The target was an RNA-binding protein from Pseudomonadota, possibly a single domain of it.

Target sequence: MSRLLLTNIDPGTSDEEIQAFLEKYGFPPFDNLEHEDGDGTHPAVLLTYGNLDPAVLGKLQQRIDHMYWKKRQLSASILHDRFA

Starting nanobody, numbered sequentially along the chain: QVQLQESGGGLVQPGGSLRLSCAASGYTSNNARDNWVRQAPGEGREWVSGINERSGNTYYADSVKGRFTIARDNVKNTLYLLMDSLKSDDTAVYYCARTVFDSRYHSAQTYWGQGTQVTVSS

All structures and shifts in binding below came from computation, not from experiment.

## Mutant 1: positions 30 and 53

Swapping the nanobody's asparagine 30 to serine and glutamate 53 to valine had a positive predicted effect, and this mutant became the current lead. Neither position, in CDR1 and CDR2 respectively, touched the target consistently before or after, so contacts did not explain the gain. Removing a negative charge may have suited the acidic target site, but the swaps were not tested separately.

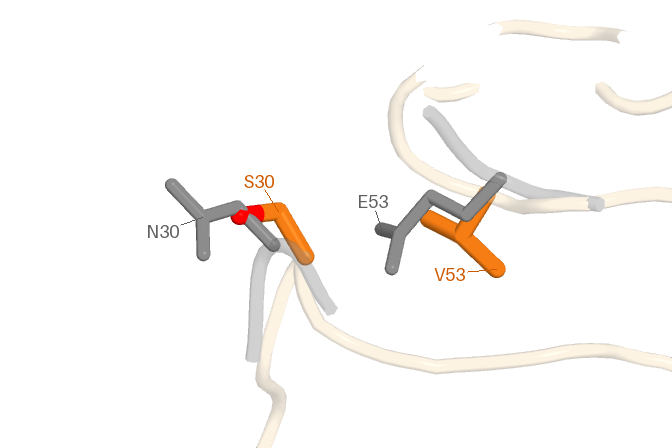
Asparagine 30 to serine and glutamate 53 to valine, with old side chains gray and new ones orange; target residues, blue in other close-ups, are too distant to appear. In every panel, a dashed line is a polar contact in that particular model; some don't hold up in repeat predictions, and the text doesn't count them.

## Mutant 2: position 52

With asparagine 52 changed to serine in CDR2, the design ranked higher, and the swap was kept. Asn52 had both rested against the target's Glu16 and hydrogen-bonded to it, whereas Ser52 made only the hydrogen bond. A small hydroxyl side chain may have reached this helix residue with less crowding.

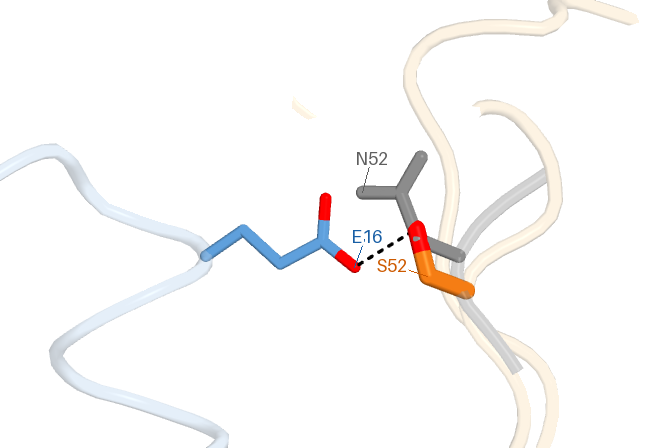
Asparagine 52 to serine, beside the target's Glu16.

## Mutant 3: position 101

Changing phenylalanine 101 to isoleucine in CDR3 made predicted binding much weaker, and the swap was dropped. The ring had lain against Asp15, Glu16 and Gln19 on the target's helix, and without it the nanobody could not be placed reliably. Isoleucine is also hydrophobic, which suggested that the ring's broad, flat shape mattered.

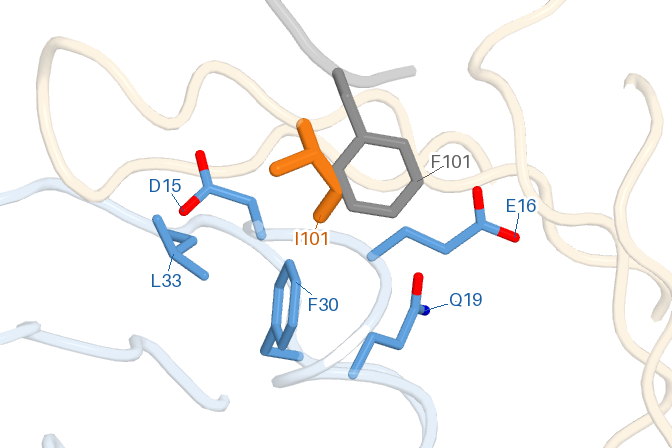
Phenylalanine 101 to isoleucine, overlaid on the earlier pose near target residues Asp15, Glu16 and Gln19.

## Mutant 4: positions 52 and 99

Returning serine 52 to asparagine while swapping threonine 99 to phenylalanine ranked far lower than the current lead. In CDR3, Thr99 had hydrogen-bonded to the target's Gln19 and nestled against Gln19 and Phe30. The mutant gave no trustworthy complex. Since earlier designs had docked with Asn52, suspicion fell mainly on Phe99, which is bulky and lacks the hydroxyl.

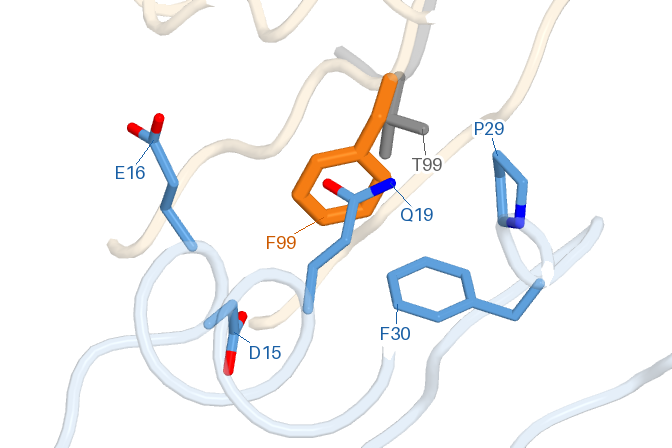
Threonine 99 to phenylalanine, overlaid on the earlier pose near the target's Gln19, Pro29 and Phe30.

## Mutant 5: position 108

The CDR3 swap of alanine 108 to methionine was expected to hurt badly and was not kept. Ala108 had sat against the target's Phe30, its backbone hydrogen-bonding to target Asn32 and Leu33. The nanobody now shifted, bringing Met108 to target Leu79 and breaking the bond from its own Asn35 to target Glu23. The longer side chain probably did not fit where the backbones ran so close.

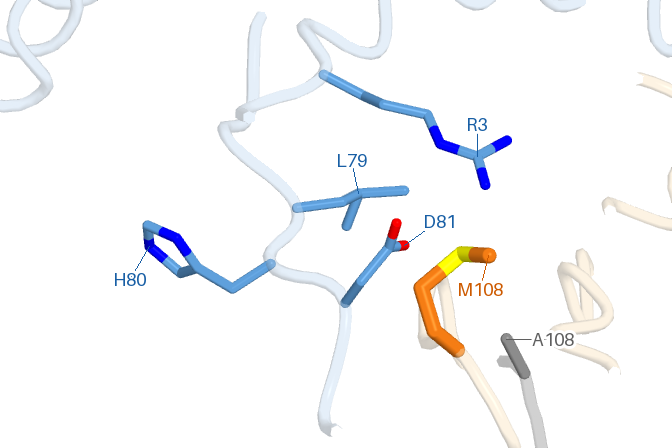
Alanine 108 to methionine, with the earlier binder laid onto the mutant's pose near target Arg3, Leu79, His80 and Asp81.

## Mutant 6: position 52

By the model, swapping serine 52 to histidine left the nanobody far less likely to bind, so serine stayed. His52 leaned on the target's Glu16 without hydrogen-bonding to it, and the nanobody's Arg33 lost its packing against that same glutamate. The ring may have been too large to make the bond that serine and asparagine both managed.

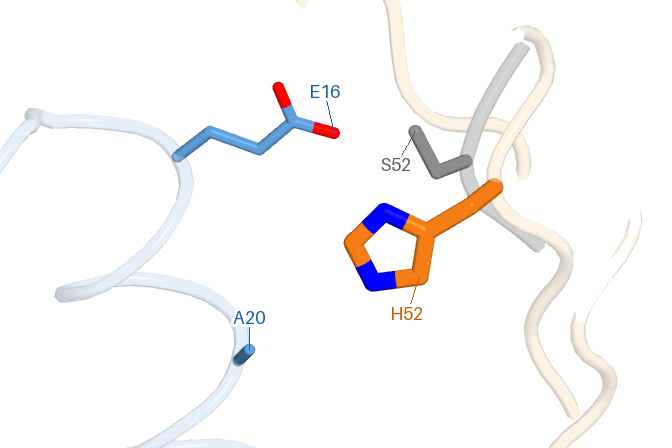
Serine 52 to histidine, with the target's Glu16 and Ala20.

## Mutant 7: positions 32 and 106

Alanine 32 to valine in CDR1, paired with histidine 106 to tyrosine in CDR3, had a strongly negative predicted effect. Neither was retained. Val32 lost alanine's glancing contact with the target's Glu16, while Tyr106 lay against the target's His35 as histidine had. These modest differences did not account for so large a drop.

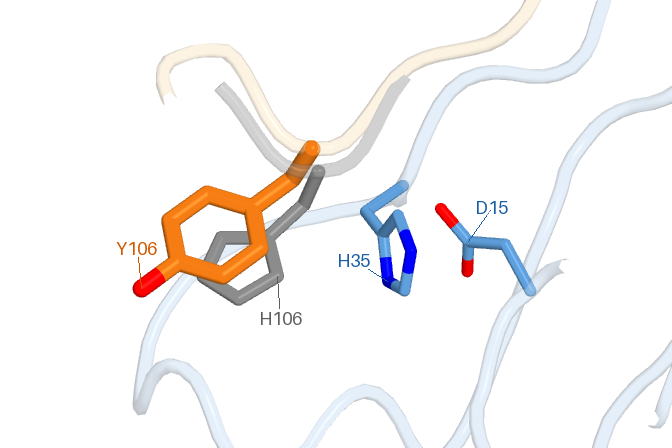
Histidine 106 to tyrosine, with the target's Asp15 and His35.

## Mutant 8: positions 33 and 101

A mutant combining arginine 33 to lysine with phenylalanine 101 to lysine ranked much lower and was set aside. In CDR1, Arg33 had stretched over the target's Glu16, Gln19 and Ala20, forming salt bridges with Glu16 and Glu23. No dependable arrangement emerged for the mutant. Extra positive charge facing the acidic helix apparently could not stand in for the original side chains.

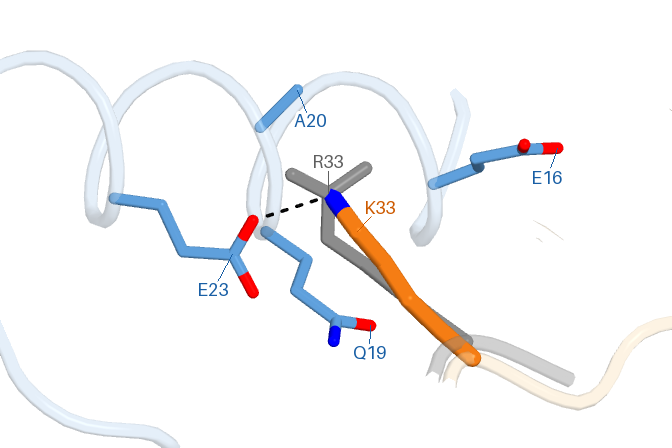
Arginine 33 to lysine, facing target residues Glu16, Gln19, Ala20 and Glu23.

## Mutant 9: positions 101 and 107

After swaps of phenylalanine 101 to threonine and serine 107 to leucine, predicted binding was far weaker, and the current lead stood. Ser107 in CDR3 had only grazed the target's Asp15 and Leu33, and the mutant's placement was too uncertain to read new contacts. Loss of the ring was a plausible cause, given mutant 3, though leucine may have contributed.

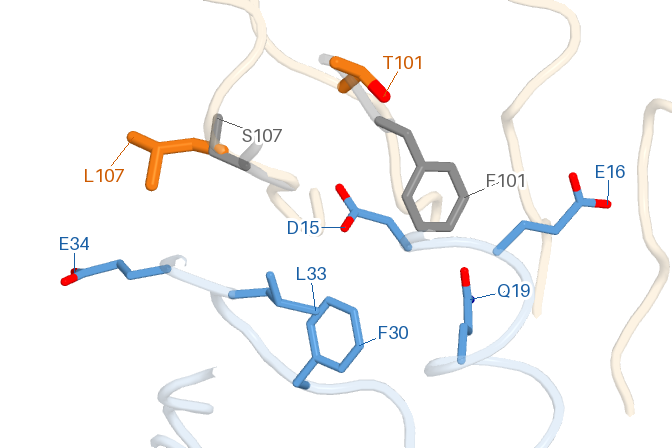
Phenylalanine 101 to threonine and serine 107 to leucine, near target Asp15, Glu16, Gln19 and Leu33.

## Mutant 10: positions 107 and 108

Together, serine 107 to threonine and alanine 108 to valine were expected to hurt greatly, and the pair was discarded. The model found no convincing way to dock it. Both swaps added a branch next to the backbone, which might have crowded the stretch where Ala108 had bonded to the target's Asn32 and Leu33.

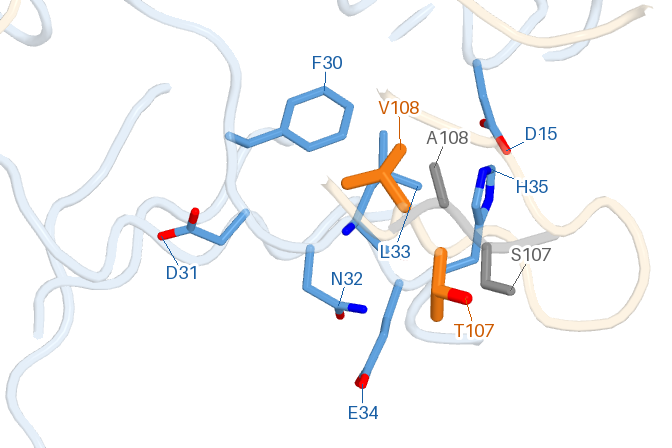
Serine 107 to threonine and alanine 108 to valine, overlaid on the earlier pose along target Phe30 through His35.

## Mutant 11: positions 33 and 108

Swapping arginine 33 to glutamine and alanine 108 to threonine gave a design that ranked far below the current lead. Its position on the target was unresolved. Glutamine lacked the charge for arginine's salt bridges, and threonine again enlarged the side chain facing the target's Phe30. This mutant alone could not separate the two effects.

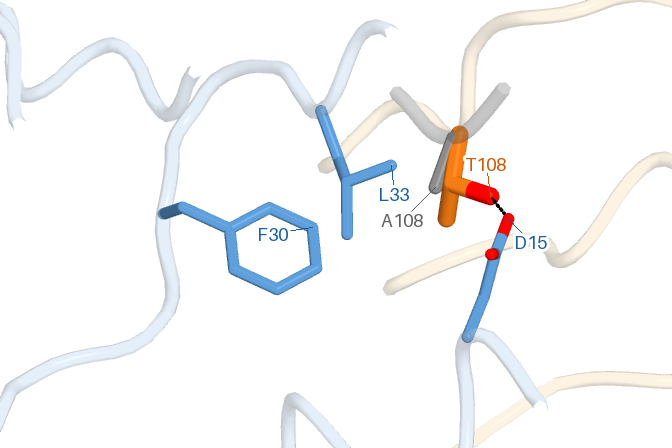
Alanine 108 to threonine, with the target's Asp15, Phe30 and Leu33.

## Mutant 12: positions 107 and 109

Serine 107 to threonine and glutamine 109 to lysine, both in CDR3, made predicted binding stronger, and this mutant took over as the current lead. Thr107 settled against the target's Glu34. Lys109 only brushed target Asp31 and Asn32, giving up glutamine's hydrogen bonds there, and Ala108 lost its backbone bond to Asn32.

The new packing, or a positive charge near the acidic strand, may have outweighed those losses. That Thr107 was tolerated here also pointed to Val108 as the likelier problem in mutant 10.

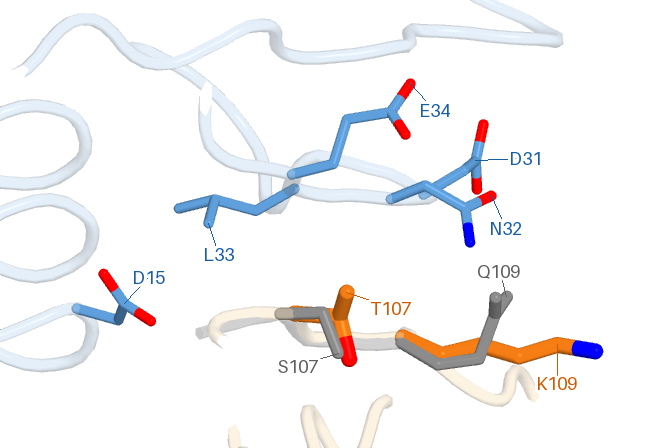
Serine 107 to threonine and glutamine 109 to lysine, along target Asp31, Asn32, Leu33 and Glu34.

## Mutant 13: positions 33 and 35

For the CDR1 swaps arginine 33 to tyrosine and asparagine 35 to histidine, the predicted effect was sharply negative, and neither went forward. Tyr33 traded the salt bridges for a hydrogen bond to the target's Glu23. The nanobody's His35 kept asparagine's contacts with target Glu23 and Pro29 and added a bond to Gln19. The contacts offered no clear explanation, although two rings might have strained the fit against the helix.

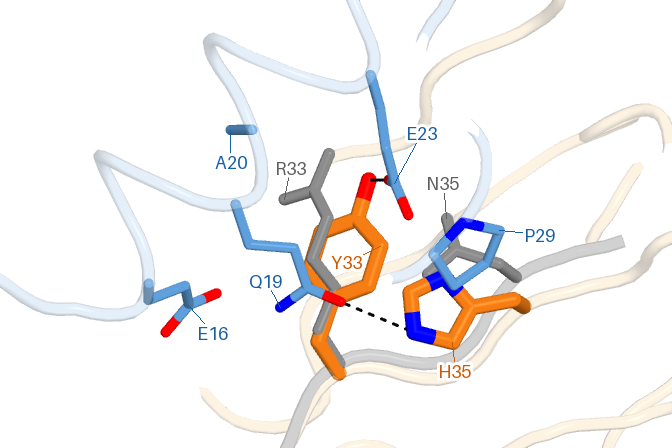
Arginine 33 to tyrosine and asparagine 35 to histidine, near target Glu16, Gln19, Glu23 and Pro29.

## Mutant 14: position 33

On its own, arginine 33 to serine left predicted binding about the same, and the current lead kept its arginine. Ser33 replaced the salt bridges and helix packing with a hydrogen bond to the target's Gln19. Arginine thus seemed more dispensable than its contacts implied, perhaps because salt bridges must repay the cost of shedding water and immobilizing a long side chain.

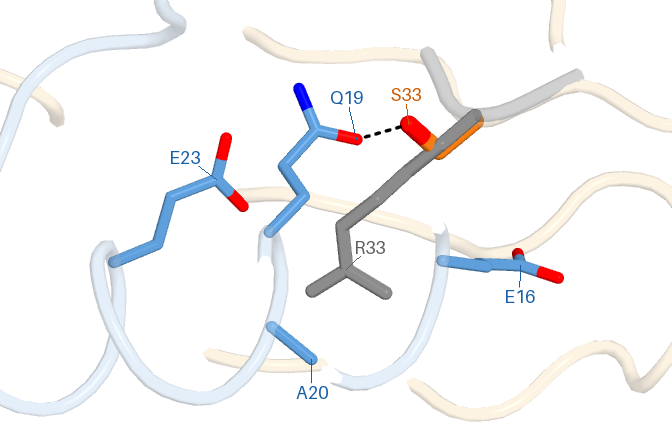
Arginine 33 to serine, opposite the target's Glu16, Gln19, Ala20 and Glu23.

## Mutant 15: positions 99 and 108

With threonine 99 changed to histidine and alanine 108 to leucine, the model judged the nanobody much less likely to bind, and both swaps were dropped. The original residues had both touched the target's Phe30. Their replacements met target Arg3 in a different binding arrangement, with His99 also reaching Met1. The added bulk probably could not be housed at the original site.

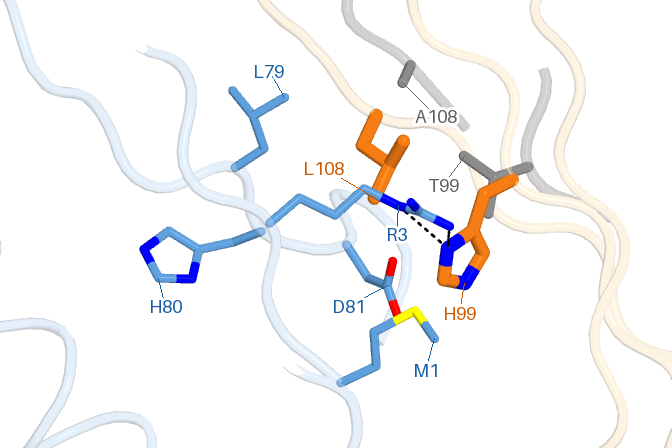
Threonine 99 to histidine and alanine 108 to leucine, with the earlier binder laid onto the mutant's pose near target Met1, Arg3 and Leu79.

## Mutant 16: position 34

The mutant carrying aspartate 34 to methionine in CDR1 ranked lower and was not adopted. Neither residue made lasting contact with the target. However, the target's Glu23 lost its hydrogen bond from framework Trp47 and gained packing from the nanobody's Arg33. The effect was presumably indirect, perhaps through the shape of the loop.

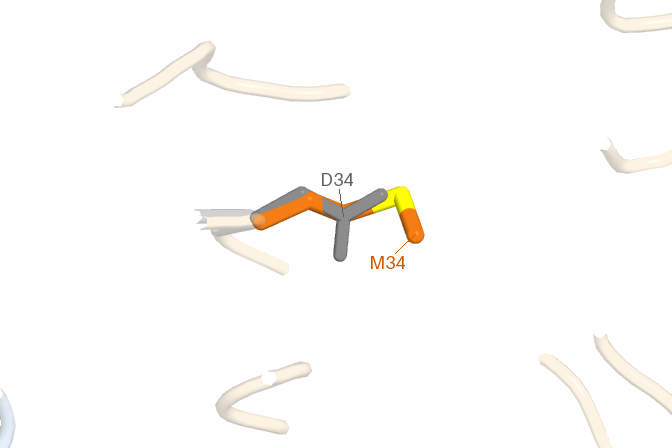
Aspartate 34 to methionine, with no target residue near enough to show.

## Mutant 17: position 108

Swapping alanine 108 to tryptophan weakened predicted binding greatly, so alanine remained. Trp108 kept the backbone bond to the target's Leu33, pressed against target Asp15, Phe30 and Leu33, and hydrogen-bonded to Asp15. Elsewhere, the nanobody's Arg33 lost packing against target Glu16 and Ala20, and Trp47 lost its bond to target Glu23. Making room for the indole appeared to loosen the fit along the helix.

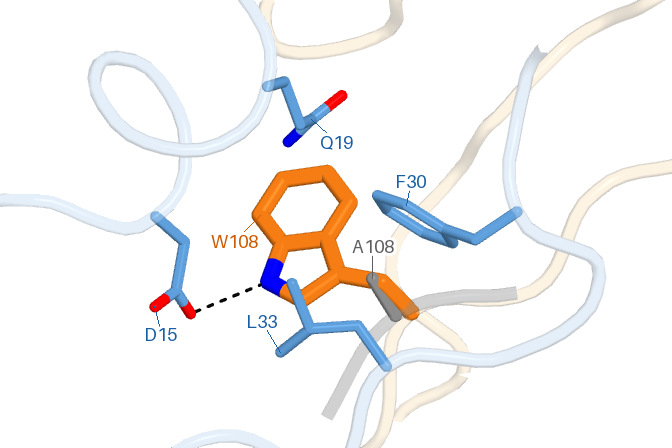
Alanine 108 to tryptophan, among target residues Asp15, Gln19, Phe30 and Leu33.

## Mutant 18: positions 33 and 101

Arginine 33 to lysine, this time with phenylalanine 101 to histidine, was expected to hurt severely, and the current lead was unchanged. Lys33 kept the salt bridge to the target's Glu23 but not to Glu16. His101 hydrogen-bonded to target Asp15 but no longer covered Glu16 or Gln19. The nanobody's Asn35, Trp47 and Thr99 also lost their hydrogen bonds to the helix, suggesting a disturbance across that whole face.

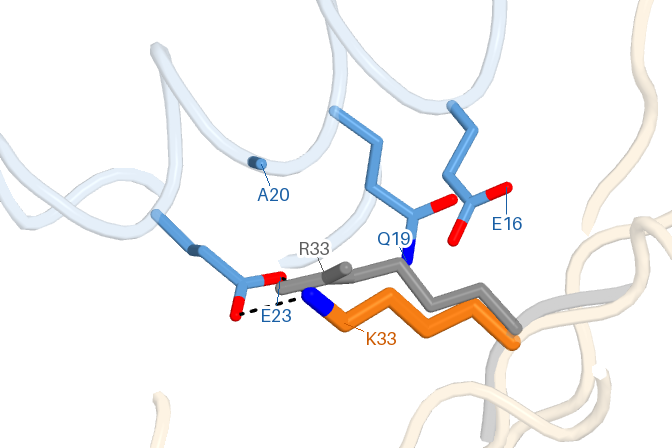
Arginine 33 to lysine, alongside the target's Glu16, Gln19, Ala20 and Glu23.

## Mutant 19: positions 33 and 101

The pairing of arginine 33 to glycine with phenylalanine 101 to methionine ranked far lower and was left behind. Both original side chains had covered the target's helix, and the mutant could not be positioned with any certainty. Flexible methionine may have been a poor substitute for the ring, and glycine could also have loosened CDR1.

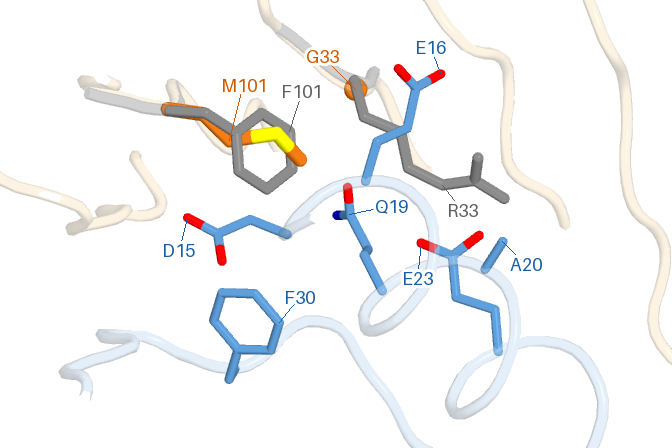
Arginine 33 to glycine and phenylalanine 101 to methionine, near target Asp15, Glu16, Gln19 and Glu23.

## The resulting design

The best design overall was mutant 12, which carried asparagine 30 to serine, asparagine 52 to serine, glutamate 53 to valine, serine 107 to threonine and glutamine 109 to lysine. It ranked far higher than the starting nanobody, and its interface was predicted with moderate confidence.

Final sequence: QVQLQESGGGLVQPGGSLRLSCAASGYTSSNARDNWVRQAPGEGREWVSGISVRSGNTYYADSVKGRFTIARDNVKNTLYLLMDSLKSDDTAVYYCARTVFDSRYHTAKTYWGQGTQVTVSS

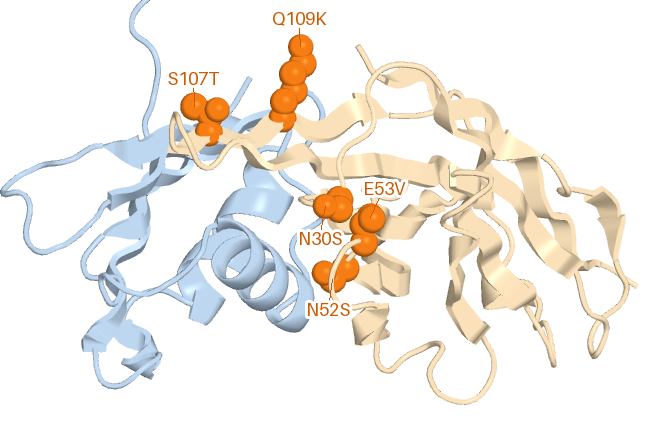
The whole final complex, with the target pale blue, the nanobody pale orange and the side chains that differ from the start as orange spheres.

## What the predictions favored

The favored binder spanned the target's acidic helix and its nearby strand. Against the helix, the predictions preferred the flat, nonpolar ring of Phe101. Every mutant lacking it ranked far lower, although only isoleucine was tested alone. They also favored compact hydrogen-bonding residues: Ser52 for target Glu16 and, on evidence from paired swaps only, Thr99 for target Gln19 and Asn35 for target Glu23. Arg33 supplied salt bridges, but serine there ranked about as well.

Along the strand, the nanobody's His106, Ala108 and Thr110 paired backbone to backbone with the target's His35, Leu33 and Asp31. Position 108 was best left as small as alanine, and Thr107 and Lys109 were favored as a pair. Framework residues completed the site without being varied, with Val37 and Trp112 against target Pro29 and Trp47 bonded to target Glu23. Away from direct contact, the model preferred Ser30 together with Val53, and aspartate over methionine at 34.

The changes to avoid, by these predictions, were removing Phe101 and adding bulk at binder positions 52, 108 and probably 99. Even when a larger side chain gained contacts of its own, as Trp108 did, it could cost contacts elsewhere and leave predicted binding much weaker.